# Side-chain replacements in a minibinder against a HicB family antitoxin

The target is a HicB family antitoxin from a type II toxin-antitoxin system of Adlercreutzia, and the sequence used may represent only one domain. The binding site lies mainly on the strands and loops of its N-terminal half, where aromatic side chains sit among acidic ones.

Target sequence: MRFTYEALLCIDDEGVYHAHLPDIESCWASADSYGEVIDALAAILEEYLEATLAAGDEAPPAQYDHRVYEGFFPVLLCVHARECTSSDVVSAAEAARMLGVSRPRVTVLVQKGMLHGYREGRNLLVSLQSIYDRLRYYPRPTASVPSYEGPDDVDVLNAEPLFDLIHPSYESEDY

Starting binder, a 65-residue minibinder: SEEAIENATRHFRKRFKSPENQEIINALAAARTAEEVEAAIERFKDRIGPGLLFFGVMLEYAYRQ

Predicted complex (target, then binder):
């Protein structure tokens, strides 16, 4: 699932890039280059969203019209939050029913990295999203496949750099 | 949140160690509302560099949430 937030950036007198998300007060970073600060902020945002969604909370609403102080420039940061959470997992037995395979086969698929899963105590928990991703290419083999079509999320983008259309603020600062 | 503000304040105190910058950080960290942050930014507008302006803007948004 994609999440887009406006980031505000500046470059200090020592050439350090600073970036924060006005909509999420804990999401800020500093780095020695534009690419590094964007990558750091994206990682912080992804972690925040994964923790927020795992807690059963909604992602904060985004605004795109923040006040921009002189010397700052806005960019759009788009990330994808797909990490397995306790609310987004099913048992290995449920995964087997969804996939139309035996429970031992689910264990093998997780061991081979063909499903995303982890142990919680003695229980194997399987990412619901990884089950949906697999079903798109490996439908249930012989049983009638349930008529469930998950949301179309094939259009998944990894965190992408913001567009160069909002190009370096130092050029804007000349005017 | 108080924890986010304290973490950011600690970071900027470590980075901007001059007495002049510490005075600005102290004024910004003493603010309790977005309006007080804006007033502190205006008070120091002739001396505040981009790094501490970033800190002040971040605090302003934290109080508006």
């Amino acid at each position: 699932m994609r999440f887009t937030y406006e980031a505000l950036l500046c470059i200090d007198d020592e050439g350090v890039y600073h970036a924060h998300l006005p909509d999420i007060e804990s999401c800020w970073a500093s780095a020695d280059s534009y690419g590094e600060v964007i990558d750091a902020l994206a990682a912080i945002l992804e972690e925040y969203l994964e923790a927020t969604l795992a807690a059963g909370d909604e992602a904060p609403p985004a605004q795109y019209d923040h006040r921009v102080y002189e010397g700052f420039f806005p960019v759009l940061l788009c990330v994808h939050a797909r990490e397995c959470t306790s609310s987004d997992v099913v048992s290995a037995a449920e995964a087997a029913r969804m996939l139309g395979v035996s429970r031992p086969r689910v264990t093998v698929l997780v061991q081979k990295g063909m499903l995303h899963g982890y142990r919680e105590g003695r229980n194997l928990l399987v990412s619901l999203q990884s089950i949906y991703d697999r079903l798109r290419y490996y439908p249930r083999p012989t049983a009638s496949v349930p008529s469930y079509e998950g949301p179309d999320d094939v259009d998944v983008l990894n965190a992408e750099p913001l567009f160069d259309l909002i190009h370096p603020s130092y050029e804007s600062e000349d005017y | 949140s108080e924890e986010a503000i304290e973490n950011a304040t600690r970071h900027f105190r470590k980075r901007f160690k001059s007495p002049e910058n510490q005075e600005i950080i102290n004024a910004l960290a003493a603010a309790r509302t977005a309006e007080e942050v804006e007033a502190a930014i205006e008070r120091f507008k002739d001396r505040i560099g981009p790094g501490l302006l970033f800190f002040g803007v971040m605090l302003e948004y934290a109080y508006r949430q």

All structures and outcomes here are computed predictions, untested by experiment. Each design alters the template, meaning the best binder so far, and is compared with it. Replacements always refer to the binder.

## p.His11Val and p.Tyr61Leu

His11, in binder helix 1, rests on target Trp28. Tyr61, in helix 4, lies against target His20, Pro22 and His66 and hydrogen-bonds to the Arg67 backbone. For this variant, predicted affinity relative to the template falls sharply. No reliable complex emerges, and the two replacements cannot be judged separately.

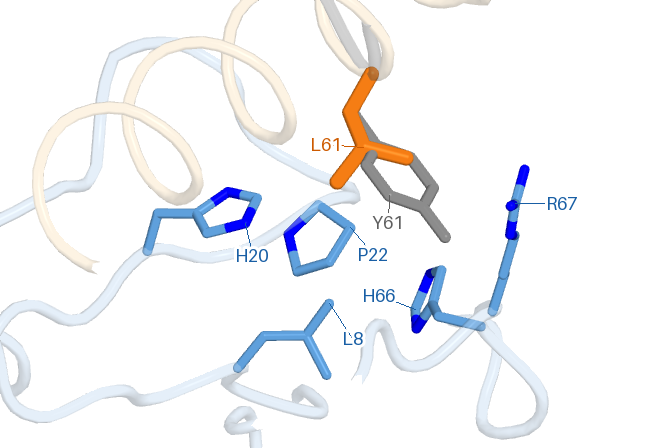
p.Tyr61Leu overlaid on the template pose near target His20, Pro22, His66 and Arg67, with the old side chain gray, the new one orange and target residues blue. Only one of the repeated predictions is pictured each time, with dashes for its possible hydrogen bonds; some don't hold up in repeat predictions, and the text doesn't count them.

## p.His11Arg

Here His11 alone changes, exchanging the ring that meets target Trp28 for a long cationic chain. With this replacement, affinity will probably decrease. Arg11 still reaches Trp28, which binder Phe54 now also touches, so no lost contact explains the result. A flexible chain may cover the indole less well than a ring.

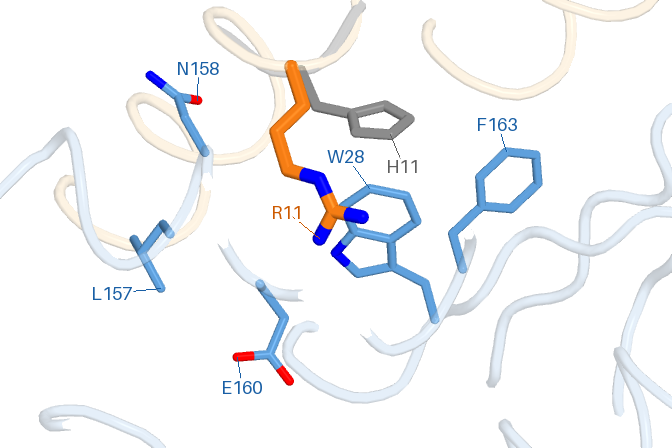
p.His11Arg with target Trp28, Leu157, Glu160 and Phe163, the template overlaid on the new pose.

## p.Phe12Leu

Phe12, in helix 1, packs against target His18. With leucine there, the modelled association seems to deteriorate severely, and the binder has no dependable placement. Leucine is also hydrophobic, which suggests that the size or flat shape of phenylalanine matters.

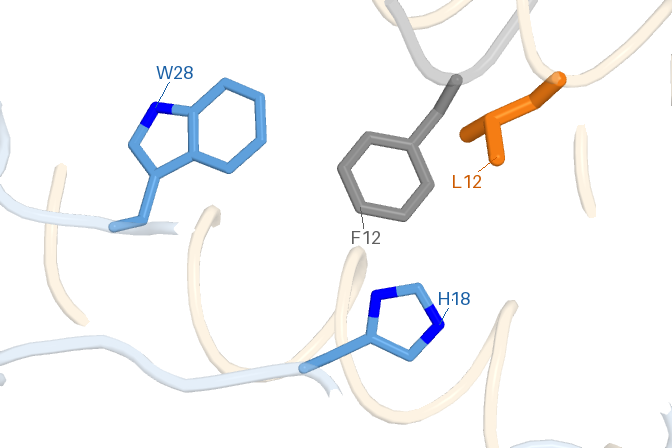
p.Phe12Leu beside target His18 and Trp28.

## p.Phe16Thr and p.Glu60Arg

Phe16, in a binder loop, only grazes target Asp12, while Glu60 in helix 4 hydrogen-bonds to target Tyr69. When both are replaced, binding drops steeply, per the model, and the pose becomes uncertain. Reversing the charge near target Arg67 may be unfavorable, but the loss of Phe16 could also be responsible.

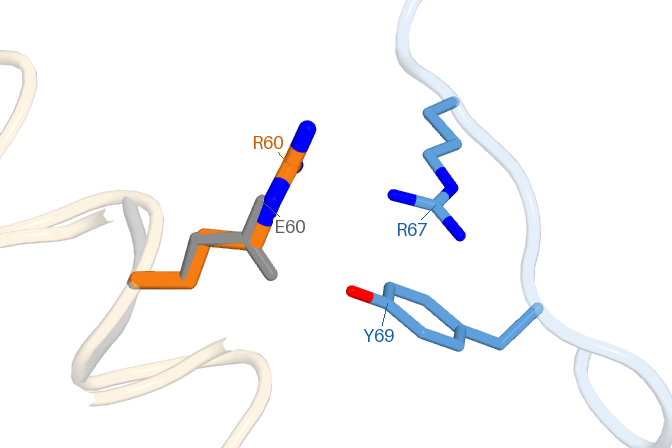
p.Glu60Arg overlaid on the template pose near target Arg67 and Tyr69.

## p.Phe12Gln and p.Glu38Asp

Phe12 contacts target His18, and Glu38 in helix 3 forms a salt bridge with target Arg67. The variant shows much poorer predicted binding, without a well-defined complex. Glutamine removes an aromatic ring and aspartate shortens the reach of the acid; either could contribute.

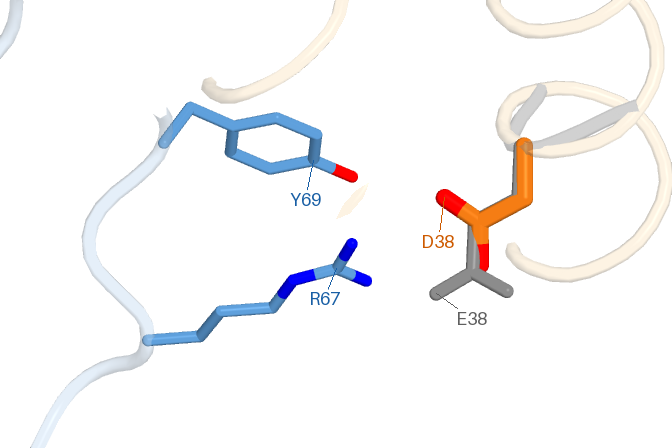
p.Glu38Asp overlaid on the template pose near target Arg67 and Tyr69.

## p.Glu38Val and p.Ala62Gly

These replacements affect the Glu38 bridge to target Arg67 and the contact of Ala62, in helix 4, with target Glu25. For this variant, computed affinity falls. Val38 merely brushes target Tyr69, and Gly62 scarcely reaches Glu25. The missing charge pair is a plausible cause, as is the poor helix propensity of glycine.

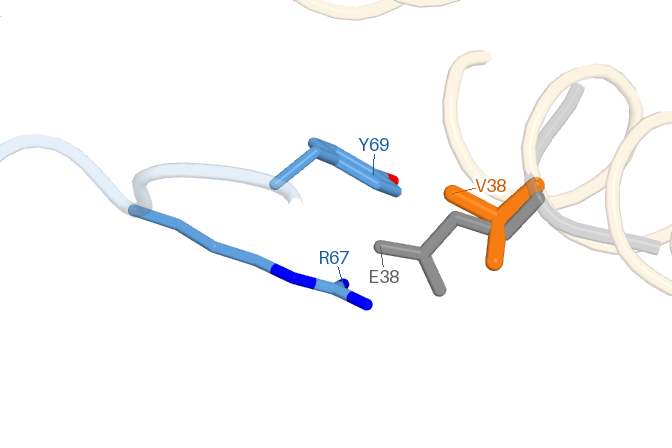
p.Glu38Val beside target Arg67 and Tyr69.

## p.Pro50Ile

Pro50, in helix 4, sits against target Asp12 and Asp13. With isoleucine in its place, affinity will probably increase. Ile50 keeps Asp12, leaves Asp13 and reaches target Cys10, Gly71 and Phe72. Its branched side chain appears to extend the nonpolar patch formed by binder Leu53, Phe54 and Val57 around Phe72. This design becomes the template.

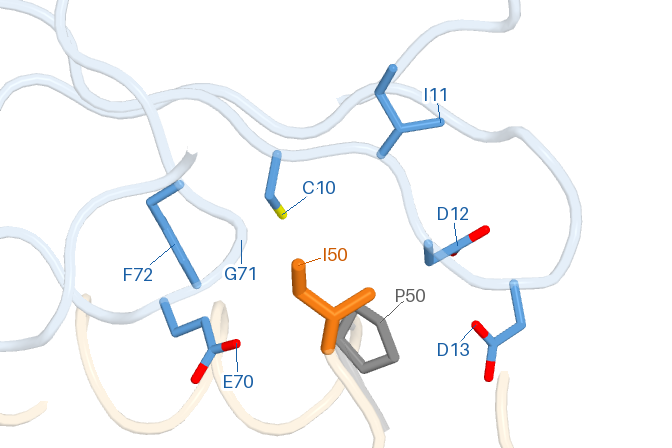
p.Pro50Ile among target Cys10, Asp12, Asp13, Gly71 and Phe72.

## p.Phe12Gln

In this template, Phe12 touches both target His18 and Trp28. With glutamine as the only replacement, the modelled association seems to deteriorate greatly, leaving no trustworthy pose. A polar amide is apparently a poor substitute against these rings, and this replacement alone could account for the earlier result with p.Glu38Asp.

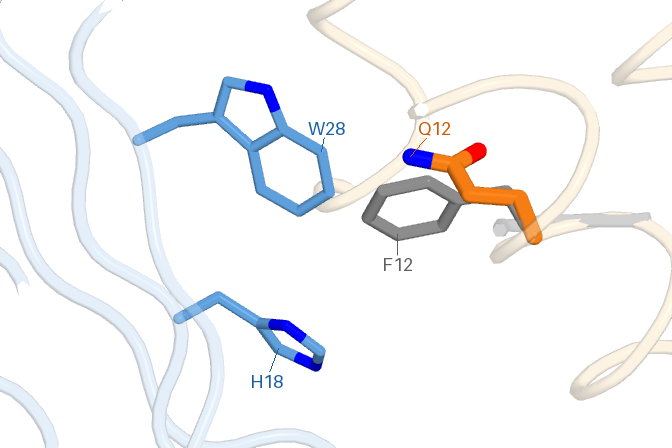
p.Phe12Gln overlaid on the template pose near target His18 and Trp28.

## p.Phe12Tyr and p.Glu60Ala

Phe12, against target His18 and Trp28, gains a hydroxyl, while Glu60 loses the carboxylate that bonds to target Tyr69. Binding drops heavily, per the model, which cannot place the binder with confidence. The hydroxyl may not fit, although the loss of Glu60 prevents a firm conclusion about tyrosine.

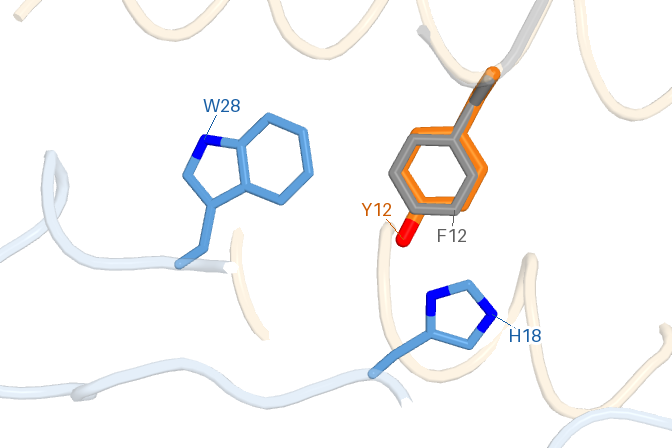
p.Phe12Tyr overlaid on the template pose near target His18 and Trp28.

## p.Ala4Gln and p.Met58Lys

Ala4 in helix 1 contacts target Ser26, and Met58 in helix 4 lies against target His20 and Trp28. The variant shows poorer predicted binding. Gln4 only skims Glu25 and Ser26, and Lys58 retains Trp28 but loses His20. A charged tip may suit this aromatic surface less than methionine does, though both positions lose packing.

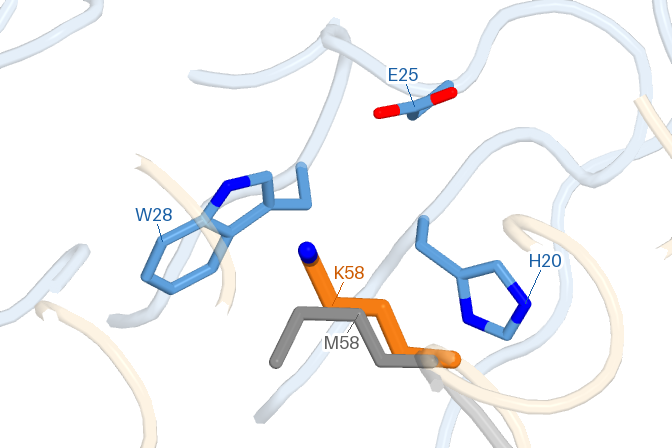
p.Met58Lys with target His20, Glu25 and Trp28, the template overlaid on the new pose.

## p.Asn7Gln and p.His11Tyr

Both positions face target Trp28 from helix 1, Asn7 at the margin and His11 in direct contact. For this variant, predicted affinity rises. Gln7 remains peripheral, whereas Tyr11 spans target His18, Trp28 and Ser30. The broader ring is the likelier source of the gain, though it is not tested alone. Binder Phe12 loses its Trp28 contact and Glu38 its salt bridge, yet the design becomes the template, carrying both replacements alongside Ile50.

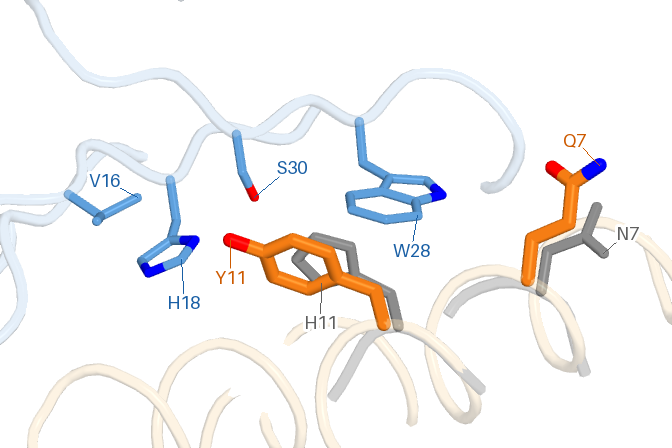
p.His11Tyr and p.Asn7Gln beside target Val16, His18, Trp28 and Ser30.

## p.Ala8Ser and p.Tyr11Phe

Ala8, in helix 1, meets target Trp28, and Tyr11 covers His18, Trp28 and Ser30. With these replacements, affinity will probably decrease. Ser8 keeps its contact, but Phe11 no longer reaches His18. Binder Arg15 also leaves target Glu14, while Ser1 gains a hydrogen bond to target Glu25. The tyrosine hydroxyl may provide useful reach, or a polar serine may sit poorly against the indole.

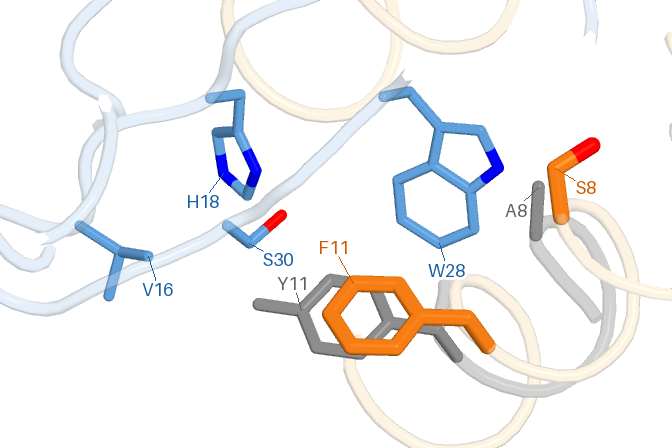
p.Tyr11Phe and p.Ala8Ser beside target Val16, His18, Trp28 and Ser30.

## p.Leu53Phe and p.Glu60Asp

Leu53, in helix 4, packs against target Tyr69 and Phe72, while Glu60 now makes only slight contact with Tyr69. With this pair, the modelled association seems to deteriorate sharply, and no convincing complex forms. Phenylalanine may crowd the target rings, but the shorter acid cannot be excluded as the cause.

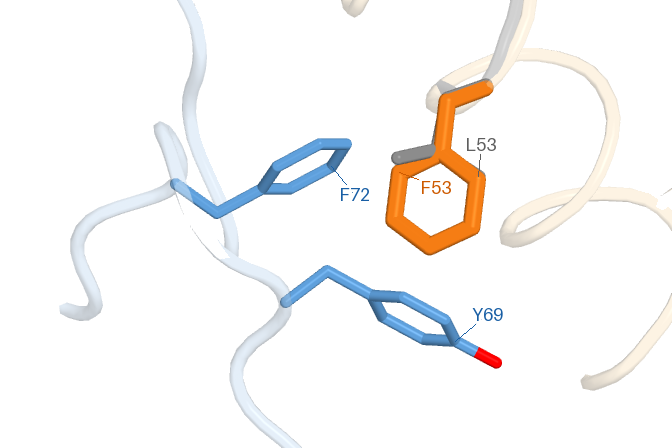
p.Leu53Phe overlaid on the template pose near target Tyr69 and Phe72.

## p.Ile50Met and p.Phe54Ser

Ile50 contacts target Cys10, Gly71 and Phe72. One helical turn away, Phe54 lies among target Cys10, His18, Ala19, His20 and Phe72. When both are replaced, binding drops markedly, per the model, with no settled pose. Serine would leave much of this central pocket empty, which is the likelier explanation, although methionine may add to the loss.

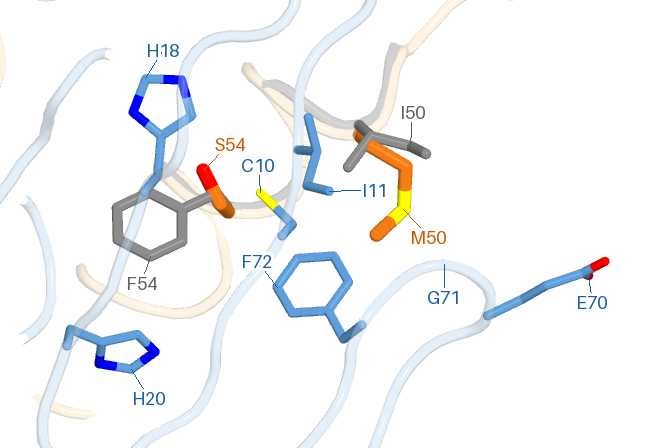
p.Ile50Met and p.Phe54Ser overlaid on the template pose near target Cys10, His18, His20, Gly71 and Phe72.

## p.Ile50Leu and p.Phe54Tyr

The same two residues, which share target Cys10 and Phe72, now receive close chemical relatives. The variant shows far poorer predicted binding, and its placement is unreliable. The pocket may have no room for a hydroxyl at position 54, or position 50 may need the particular branching of isoleucine.

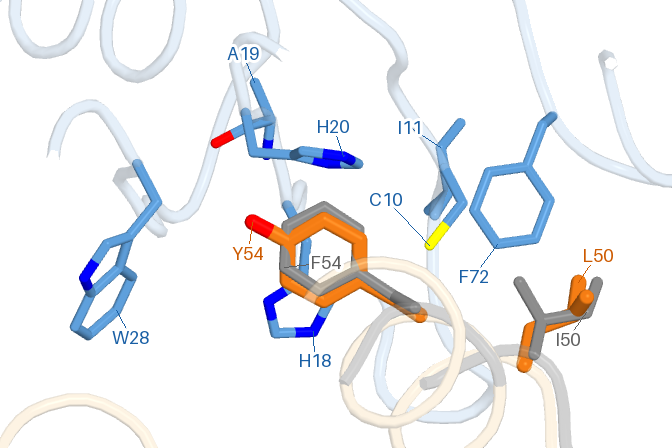
p.Phe54Tyr and p.Ile50Leu among target Cys10, His18, Ala19, His20 and Phe72.

## p.Gln7Leu and p.Ala8Met

Gln7 lies at the edge of target Trp28, and Ala8 rests directly on it. For this variant, predicted affinity falls steeply. No credible pose is available, so contacts cannot explain the loss or assign it to either replacement.

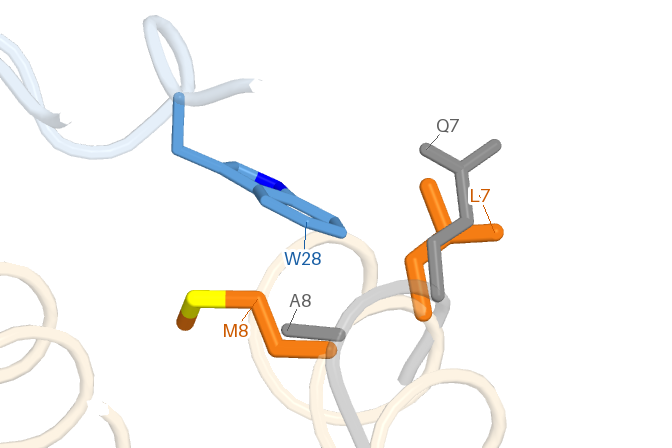
p.Gln7Leu and p.Ala8Met overlaid on the template pose near target Trp28.

## p.Ser1Arg and p.Met58Gln

The backbone of N-terminal Ser1 hydrogen-bonds to target Glu25, and Met58 lies against target His20 and Trp28. With these replacements, affinity will probably decrease greatly, and the binding geometry is unresolved. As with lysine, a polar group at position 58 may be unwelcome, but Arg1 confounds the comparison.

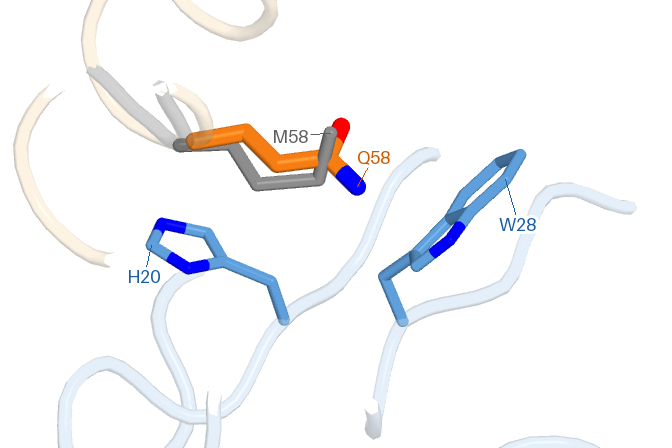
p.Met58Gln overlaid on the template pose near target His20 and Trp28.

## p.Ala8Met and p.Tyr61Ser

Ala8 touches target Trp28, while Tyr61 contacts target Pro22 and His66 and bonds to the Arg67 backbone. With this pair, the modelled association seems to improve, and the design becomes the template. Met8 lies on Trp28, and Ser61 keeps only Pro22. Elsewhere, binder Ser1 gains a hydrogen bond to target Glu25 and Ala4 packs against it. Binder Phe12 shifts from target His18 to Trp28, Tyr11 leaves Ser30, and Arg15 no longer packs against Glu14.

Methionine may cover the indole better, or the smaller serine may let the helices settle differently; neither is isolated. Since Met8 is accommodated here, its earlier poor result probably reflects Leu7 or the combination of side chains in that design.

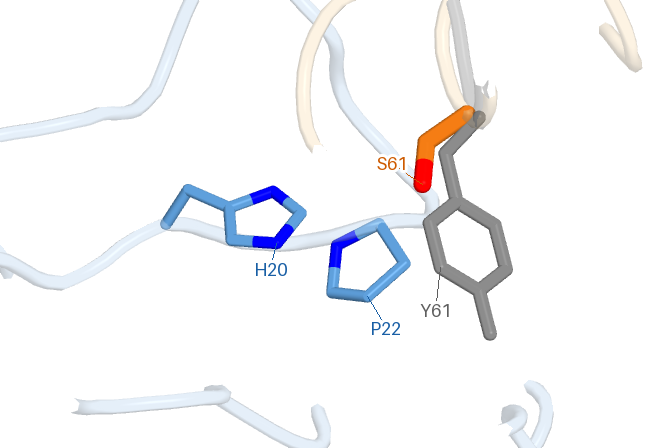
p.Tyr61Ser with target His20 and Pro22, the template overlaid on the new pose.

## The final design

The best design carries p.Asn7Gln, p.Ala8Met, p.His11Tyr, p.Pro50Ile and p.Tyr61Ser. Its interface is confidently modelled, and its predicted binding is far better than that of the starting binder.

Final sequence: SEEAIEQMTRYFRKRFKSPENQEIINALAAARTAEEVEAAIERFKDRIGIGLLFFGVMLESAYRQ

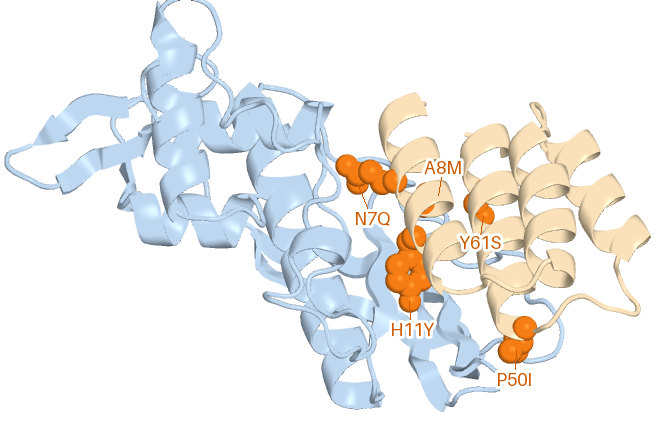
The whole final complex, with the target pale blue, the binder pale orange and side chains that differ from the start as orange spheres.

## What the target asks of a binder

The predictions favor a closely fitted nonpolar face on binder helix 4. Phe54 occupies the pocket bounded by target Cys10, His18, His20 and Phe72, and isoleucine at position 50 outperforms proline beside it. Leu53 and Val57 cover target Tyr69 and Phe72, while Met58 spans His20 and Trp28. In helix 1, the favored arrangement gathers Met8, Tyr11 and Phe12 around target Trp28.

Polar contacts border this core. In the final model, binder Ser1 hydrogen-bonds to target Glu25, Glu60 to Tyr69, Gln7 to the Pro139 backbone, and Gln65 to the backbone of Pro22 and Asp23. Binder Arg15 pairs with target Asp12 and Glu14, and Glu38 with Arg67. Position 61 can be as small as serine, at least alongside Met8.

The clearest predicted liabilities are leucine or glutamine at position 12 and arginine at position 11. Paired replacements also caution against polar residues at 58, a larger ring at 53, and any departure from Phe54 or Glu60, though these lessons are less certain because none of those changes is tested alone.